# An antibody against a helical face of Cas2

How does an antibody hold on to a greasy patch that is ringed with charges? Burying leucines is usually favorable, but burying the aspartates and arginines beside them strips away water, and something has to replace it. That is the problem posed by this site on the CRISPR-associated endoribonuclease Cas2 from Streptomyces.

Here is the target: MMDLLLTYDVDTTSPEGAKRLRRVAKLCEGYGLRVQKSVFEIVADDAELLRLLARIDSTIDTERDSIRIYRLPHNGLADVQTLGIARVQSHRDDLVL

And here is our starting binder, an antibody Fv: VH: EVQLVESGGGLVQPGGSLRLSCAASGFSISDFWIHWVRQAPGKGLEWVAYINLGSDGTSYADSVKGRFTISADTSKNTAYLQMNSLRAEDTAVYYCARDLEGYYFSFAYWGQGTLVTVSS VL: DIQMTQSPSSLSASVGDRVTITCRASQSVGPFTAWYQQKPGKAPKLLIYSATRLQSGVPSRFSGSRSGTDFTLTISSLQPEDFATYYCQQVDVDNLTATFGQGTKVEIK

Computed backbone of the complex, before any changes:
């Protein structure tokens, strides 16, 4: 299992872009925990990552949208410093496992 | 340096069995997917199977499913292809291959191949 | 079940020519297209991965491009060592299988 941080920046200057944003977010919700507006924490094996990459690729506009996936060290999602609202921290604690 | 060396090819009768070996050096097979790819004489490339030791995941081409089994022995750093119920169309050079780091199904490293001939 | 159509099956060209080989998938296949070069009696050599990325040690005259389900390998100025057979490869992410195109033999004119 890999600990991943996924971030996206979808061009929403058009209705088509707004639709792509909603589809990217919904797709990522199937794989991990949304910890910020455009930031997901994901725990996946190699096959799940491969499928996630293919589904994101078919959803975005590769000339307008930006996706970044960071592969963290082993258990990197368990070692996260947070500041601010406890609600965000509570969701992370429940779903990182 | 990364190296893959296939062995175990030879002549076998239809319905027979053969086990191929892929000895790896320069990396641990626990960290990468190991694939088998074959090429019939004068024909194109056909992907056969992979093993992912990290998840114990395997996959097979439809043409070999149920007849071939991929496995590995990490203590010998070696992958295996057990081929059963062999048919004439299984005649090919069999290559083992390894992915690029982080890029699945991107076969950057190949062995020299081992010839399997299925003939009466 | 992904069908691959690689074209042409063979071509004749002169040194210095621009060569284009196309691989078409029957449906969306994601970014996992690769291109290989193979010379007689040798194992294949990876040229392009992820549709457009040039493998280390491969000359810059090789490039890959993508438009929808059409993938293209281009050799901008053919060299004597480029006479070989070229294969595209796609991935079926749902079944975790790979499929090669039937190959394109590039011959000297």
């Amino acid at each position: 299992m890999m600990d991943l941080l996924l971030t996206y920046d979808v061009d929403t200057t058009s209705p088509e872009g707004a639709k792509r944003l909603r589809r990217v977010a919904k797709l990522c919700e199937g794989y991990g925990l949304r910890v910020q507006k455009s930031v997901f924490e994901i725990v996946a094996d190699d096959a799940e990552l491969l499928r996630l990459l293919a589904r994101i690729d078919s959803t975005i506009d590769t000339e307008r949208d930006s996706i970044r996936i960071y592969r963290l060290p082993h258990n990197g999602l368990a070692d996260v410093q947070t500041l601010g609202i406890a609600r965000v921290q509570s969701h992370r604690d429940d779903l990182v496992l | 340096e990364v190296q893959l060396v296939e062995s175990g090819g030879g002549l076998v009768q239809p319905g027979g069995s053969l086990r191929l070996s892929c000895a790896a050096s320069g990396f641990s097979i626990s960290d990468f997917w190991i694939h088998w790819v074959r090429q019939a004489p004068g024909k194109g490339l056909e992907w056969v199977a992979y093993i992912n030791l990290g998840s114990d995941g395997t996959s097979y081409a439809d043409s070999v499913k149920g007849r071939f089994t991929i496995s590995a022995d990490t203590s010998k750093n070696t992958a295996y292809l057990q081929m059963n119920s062999l048919r004439a169309e299984d005649t090919a050079v069999y290559y083992c291959a390894r992915d690029l780091e982080g890029y699945y199904f991107s076969f950057a490293y190949w062995g020299q191949g081992t010839l399997v001939t299925v003939s009466s | 079940d992904i069908q691959m159509t690689q074209s042409p099956s063979s071509l004749s060209a002169s040194v210095g020519d621009r060569v284009t080989i196309t691989c078409r998938a029957s449906q969306s296949v994601g970014p996992f297209t690769a291109w290989y070069q193979q010379k007689p009696g040798k194992a294949p050599k990876l040229l392009i991965y992820s549709a457009t990325r040039l493998q280390s040690g491969v000359p810059s005259r090789f490039s890959g491009s993508r438009s929808g389900t059409d993938f293209t390998l281009t050799i901008s100025s053919l060299q004597p060592e480029d006479f070989a057979t070229y294969y595209c490869q796609q991935v079926d992410v749902d079944n975790l299988t790979a499929t090669f195109g039937q190959g394109t033999k590039v011959e000297i004119k």

Numbering runs sequentially along each chain. Every structure and every change in binding comes from a computer prediction, with nothing measured. We compare each mutant with the reference, meaning the best design so far.

At the start, heavy Trp33, Asn52 and Tyr104 hydrogen-bond to target Asp46, and the backbone of heavy Gly102 bonds to target Arg71. Heavy Tyr104, light Phe32 and light Val93 share the hydrophobic patch of target Leu50, Leu53 and Ala54. Light Pro31 rests against target Asp57, which forms a salt bridge with light Arg66, while light Asp94 makes a backbone hydrogen bond with target Arg51.

## The light-chain loops and the partners of target Asp46

Light N95R, in CDR-L3, has a neutral influence on predicted binding. Neither asparagine nor arginine keeps up a contact with the target, so the added charge apparently finds no partner. The starting design remains our reference.

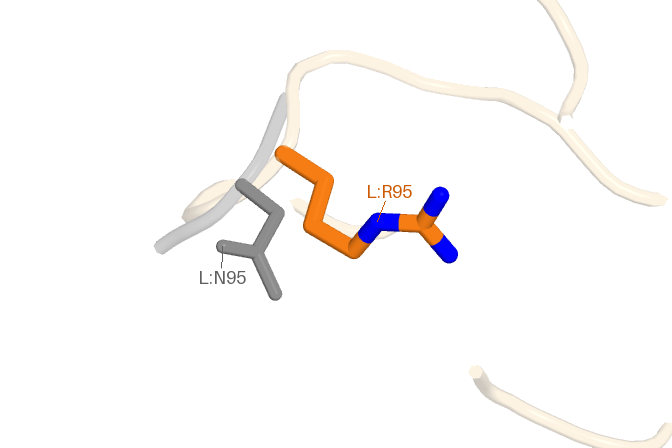
Light N95R is shown with the old side chain in gray and the new in orange; target residues, blue in these close-ups, are too distant to appear here. In every panel, a dashed line is a polar contact in that particular model; only those that persist from model to model count as bonds in the text.

The verdict on heavy W33I and N52K with light F32V is reduced predicted binding. In the reference, the two heavy residues hydrogen-bond to target Asp46, and light Phe32 covers target Leu50, Leu53 and Ala54. The mutant cannot be placed reliably, so its contacts are unknown. Losing two aromatic rings and a hydrogen-bond donor is a plausible cost, but we cannot single out one substitution.

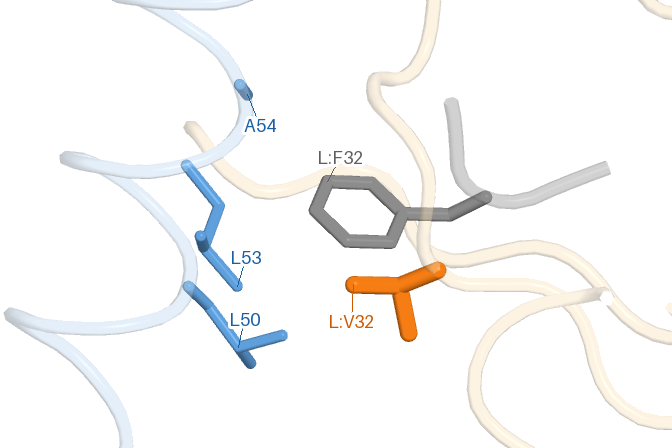
Light F32V is shown beside target Leu50, Leu53 and Ala54.

After heavy N52H with light G30H and L96Y, predicted affinity is greatly reduced. Heavy Asn52 bonds to target Asp46 in the reference, while light Gly30 grazes target Asp57 and light Leu96 grazes target Ala47, Leu50 and Arg51. Each substitution brings in a ring, so crowding is possible, though there is no dependable model of this complex to check.

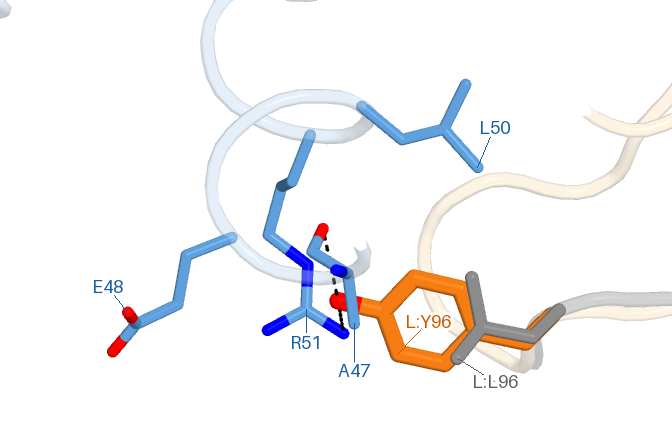
Light L96Y appears with target Ala47, Glu48, Leu50 and Arg51.

Light L96W alone, set against the reference, is predicted to bind more weakly. The binding geometry is again uncertain, but this time the substitution is isolated. Although leucine only brushes the target helix, its surroundings may leave too little room for a broad, rigid indole. That reading would also fit the mutant with tyrosine here.

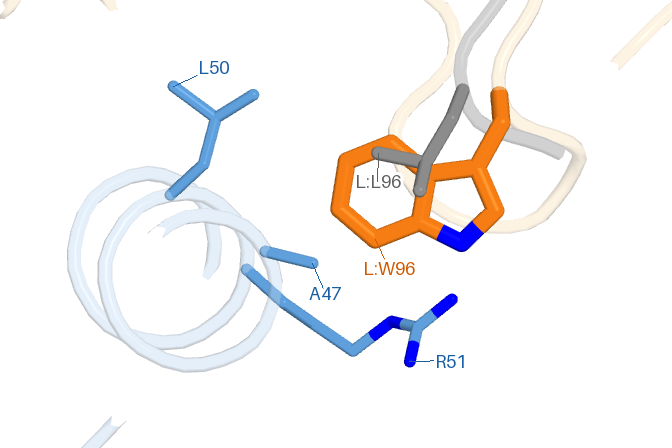
Light L96W is drawn with target Ala47, Leu50 and Arg51.

Now the binder is altered by heavy N52R and Y104N with light F32L, and its predicted grip loosens. Heavy Asn52 and Tyr104 both bond to target Asp46 in the reference, and the rings of heavy Tyr104 and light Phe32 lie against target Leu50. Smaller side chains may cover that leucine less well. With three substitutions and no trustworthy placement, this remains a guess.

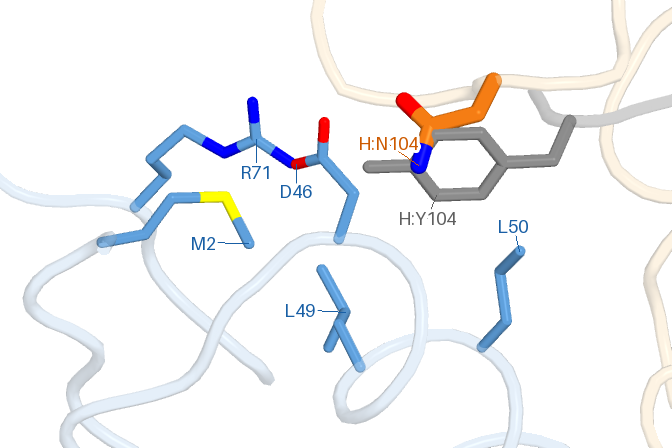
Heavy Y104N is shown among target Met2, Asp46, Leu49, Leu50 and Arg71.

With heavy N52K and light F32W and V93D, the binder is expected to grip far worse. Light Val93 normally sits against target Leu50 and Ala54, a poor environment for a carboxylate. The other substitutions enlarge the ring over the same patch and lengthen a partner of target Asp46. Any of these could contribute, and the new contacts cannot be assigned with confidence.

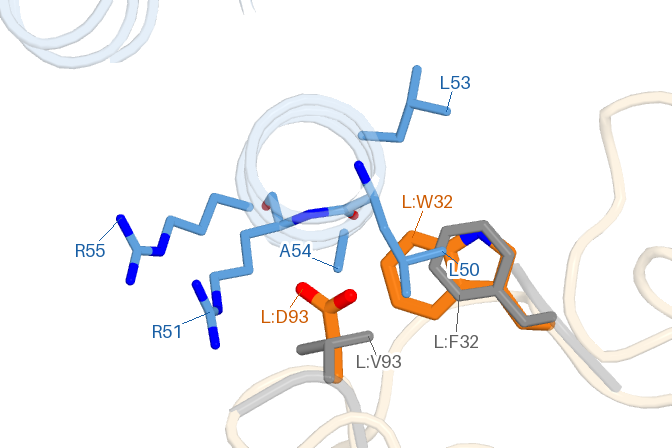
Light F32W and V93D, laid onto the reference pose, appear with target Leu50, Arg51, Leu53, Ala54 and Arg55.

## Heavy CDR-H1 and CDR-H3

Heavy S28T neither favors nor disfavors binding in the prediction. Threonine adds a methyl group in CDR-H1, at a position where neither residue stays in contact with the target.

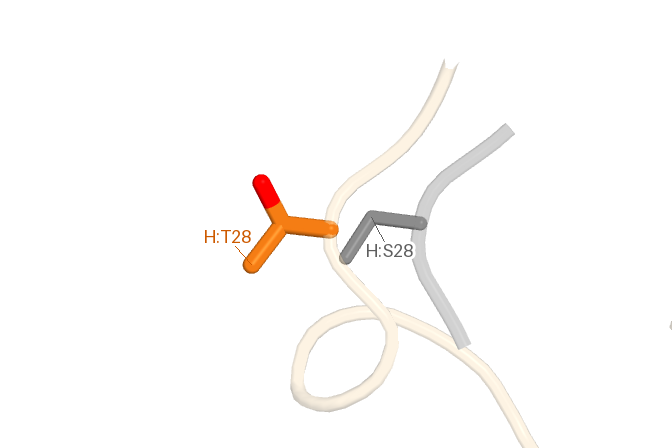
Heavy S28T is shown with no target residue in range.

The computed verdict on heavy A108G is essentially unchanged binding. Here a methyl group disappears from the base of CDR-H3, and neither alanine nor glycine engages the target. We are still working from the starting design.

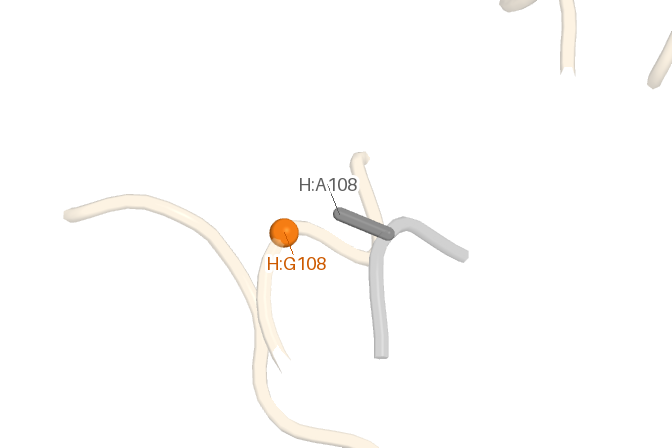
Heavy A108G appears without any nearby target residue.

Predicted affinity after heavy F105L is improved. Both side chains only skim target Leu50, so the direct contact does not explain the gain. Elsewhere, heavy Tyr50 now lies against target Asp46 and hydrogen-bonds to it, while heavy Trp33 and Tyr104 give up their bonds to that residue. The backbone bond to target Arg71 passes from heavy Gly102 to heavy Asp31. Perhaps the smaller leucine lets the heavy loops settle differently. We carry F105L forward in the new reference.

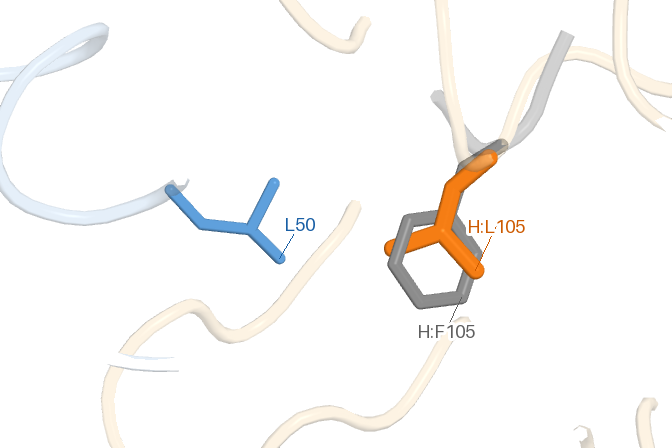
Heavy F105L is shown near target Leu50, with the old binder laid onto the new pose.

## Target Asp46 and Asp57, at opposite ends of the helix

Against this reference, heavy Y50R is predicted to be far weaker. Arginine might seem a natural partner for target Asp46, but tyrosine already supplies both a hydrogen bond and a firm ring to lean on. A flexible, charged chain may not reproduce that fit, although the mutant's position on the target is too uncertain to tell.

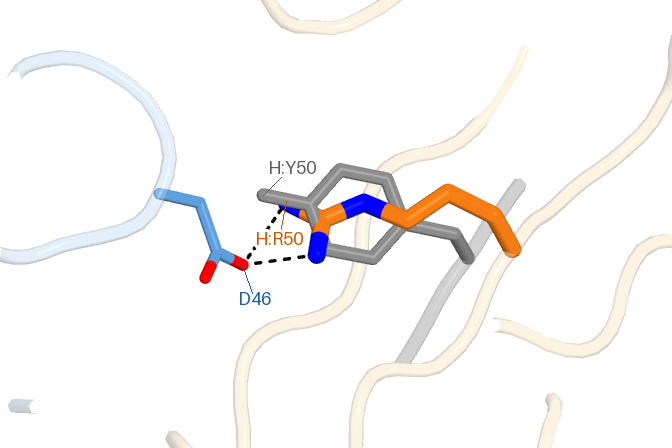
Heavy Y50R is drawn beside target Asp46.

The binder is next altered by light P31L, which tightens its modelled grip. Proline contacts target Asp57; leucine keeps that contact and also reaches target Leu53. Meanwhile, heavy Glu101 gains a salt bridge with target Arg71, and light Arg66 loses its bridge to target Asp57. Wider coverage of the hydrophobic patch is a likely benefit, though the exchange of salt bridges may matter too. Light P31L joins heavy F105L in the reference.

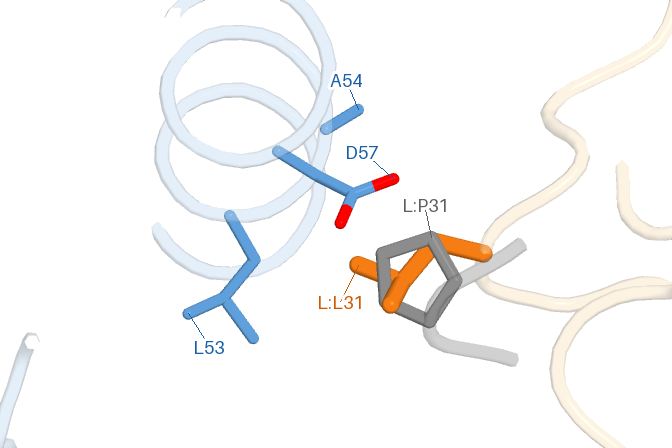
Light P31L appears with target Leu53, Ala54 and Asp57.

With heavy Y50R on this new background, the binder is predicted to grip far worse. This time we can read the contacts. Arginine lies against target Asp46 and forms a salt bridge in place of tyrosine's hydrogen bond. However, a backbone-to-backbone bond that the reference now makes, between heavy Ser55 and target Met1, is lost. Accommodating arginine may disturb the rest of the loop, at a cost that pairing the charges does not repay.

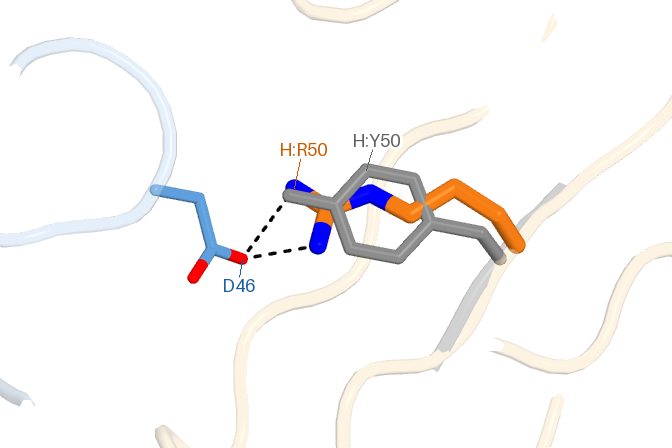
Heavy Y50R, in the binder carrying light Leu31, is shown with target Asp46.

## The heavy loops and the target's N-terminus

Heavy G54A, in CDR-H2, is about neutral for predicted binding. Glycine makes only glancing contact with target Met1 and Met2, whereas alanine's methyl group settles against Met2. That extra contact seems too small to matter alone, and the reference keeps its glycine.

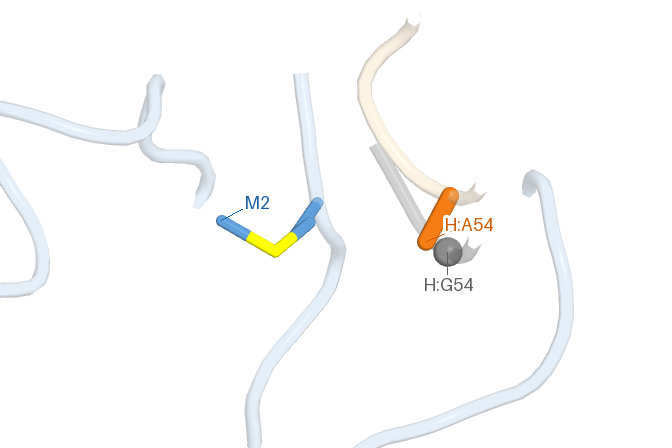
Heavy G54A is drawn next to target Met2.

For heavy I29V, the computed verdict is much the same binding. This substitution trims one carbon from a CDR-H1 side chain that has no lasting contact with the target before or after.

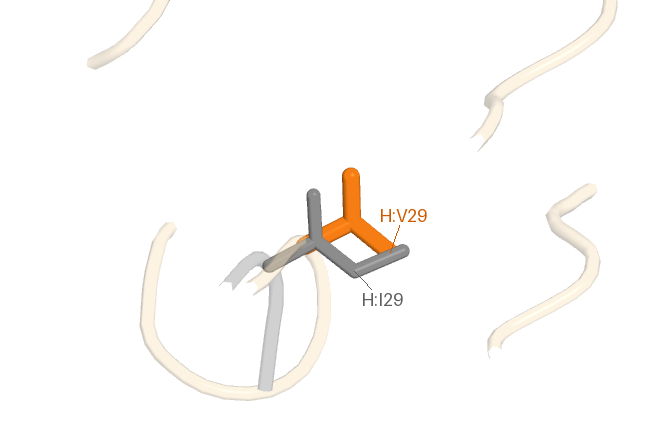
Heavy I29V is shown with no target residue close enough to draw.

Expected affinity after heavy S55R is sharply reduced. Serine does several jobs in the reference: it pairs backbones with target Met1, nestles against target Met2 and hydrogen-bonds to target Asp46. The mutant yields no reliable arrangement, but arginine is probably too long for a niche where a short hydroxyl side chain and its backbone both find partners.

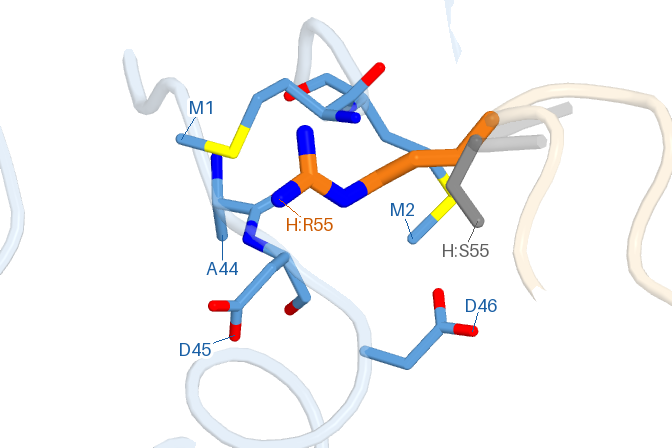
Heavy S55R, laid onto the reference pose, appears with target Met1, Met2, Ala44, Asp45 and Asp46.

## Both chains along the target helix

Heavy N52S and G54A with light L96V, compared with the reference, give stronger predicted binding. Heavy Asn52 presses against target Asp46 and hydrogen-bonds to it, whereas serine hardly reaches it. Heavy Ala54 again meets target Met2. Light Leu96 by now sits against target Asp46, Ala47 and Leu50, and valine preserves those contacts with less bulk.

So the design improves while giving up a hydrogen bond, possibly because the space around target Asp46 becomes less crowded. Heavy G54A was neutral alone, which points to the other substitutions or to the combination, but we cannot divide the credit. All three enter the reference.

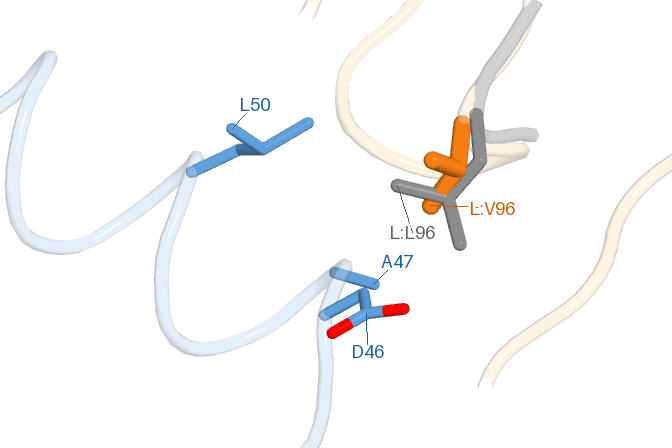
Light L96V is shown with target Asp46, Ala47 and Leu50.

The binder is then altered by heavy L53Y with light L31E and V93L, and its predicted grip loosens greatly. Heavy position 53 stays clear of the target with either residue. Light Leu93 keeps valine's contact with target Leu50 and adds target Arg51, while light Phe32 picks up target Ala54. Light Glu31, however, loses leucine's contact with target Leu53 and puts a negative charge beside target Asp57. Repulsion is the natural suspect, although this mutant does not isolate it.

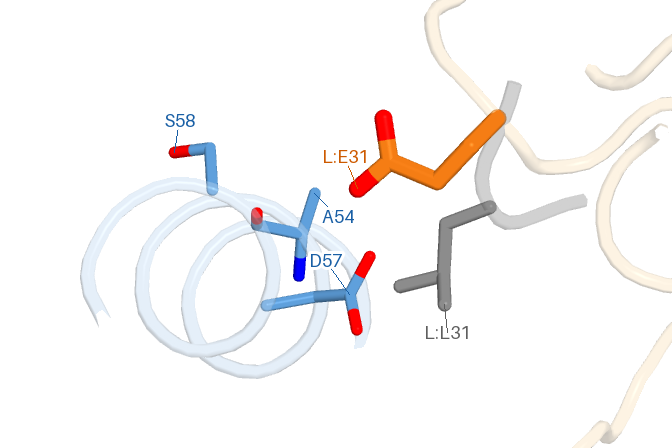
Light L31E appears with target Ala54, Asp57 and Ser58, with the old binder laid onto the new pose.

With light L31N alone, the binder is expected to grip worse. Asparagine hydrogen-bonds to target Asp57 but gives up leucine's packing against that residue and target Leu53. Light Phe32 gains contact with target Ala54, while heavy Trp33 loses contact with target Leu50. A hydrogen bond at the rim, where water competes, seems to be worth less than the nonpolar contact it replaces. The reference keeps its leucine.

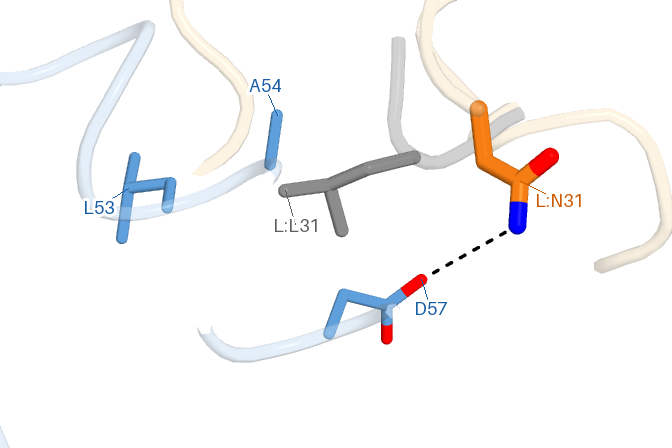
Light L31N is drawn with target Leu53, Ala54 and Asp57.

## The whole interface

The best design carries heavy N52S, G54A and F105L together with light P31L and L96V. It is predicted to bind far better than the start, and its interface is modelled with confidence.

Its sequence is: VH: EVQLVESGGGLVQPGGSLRLSCAASGFSISDFWIHWVRQAPGKGLEWVAYISLASDGTSYADSVKGRFTISADTSKNTAYLQMNSLRAEDTAVYYCARDLEGYYLSFAYWGQGTLVTVSS VL: DIQMTQSPSSLSASVGDRVTITCRASQSVGLFTAWYQQKPGKAPKLLIYSATRLQSGVPSRFSGSRSGTDFTLTISSLQPEDFATYYCQQVDVDNVTATFGQGTKVEIK

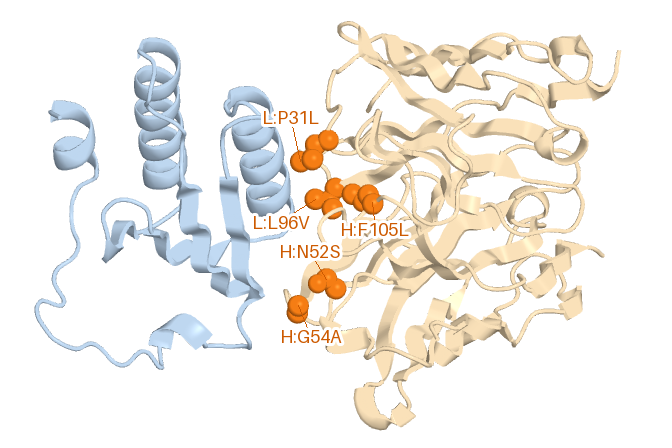
The final complex shows the target in pale blue and the binder in pale orange, with side chains that differ from the start as orange spheres.

What, then, does this target want? Along its helix, the predictions favor continuous hydrophobic cover. Heavy Tyr104 lies over target Leu49, Leu50 and Leu53, and heavy Trp33 joins light Phe32, Val93 and Val96 around target Leu50. Leucine at light 31 extends the cover over target Leu53 and does better than proline or asparagine. At the fringe, leucine is preferred to phenylalanine at heavy 105.

At target Asp46, they favor neutral hydroxyl partners, heavy Tyr50 and Ser55, with compact neighbors at heavy 52 and light 96. Small residues at heavy 54 and 55 fit against the target's N-terminus. The binder's salt bridges come from acidic residues at the edges, heavy Glu101 to target Arg71 and light Asp94 to target Arg51, although neither was varied.

The predictions argue against arginine at heavy 50 or 55 and tryptophan at light 96. More tentatively, because these came in combinations, they discourage bulky residues at heavy 52, acids at light 31 or 93, and removing the rings at heavy 33, heavy 104 or light 32. On this surface, they favor a side chain that fits the space over one that merely offers the opposite charge.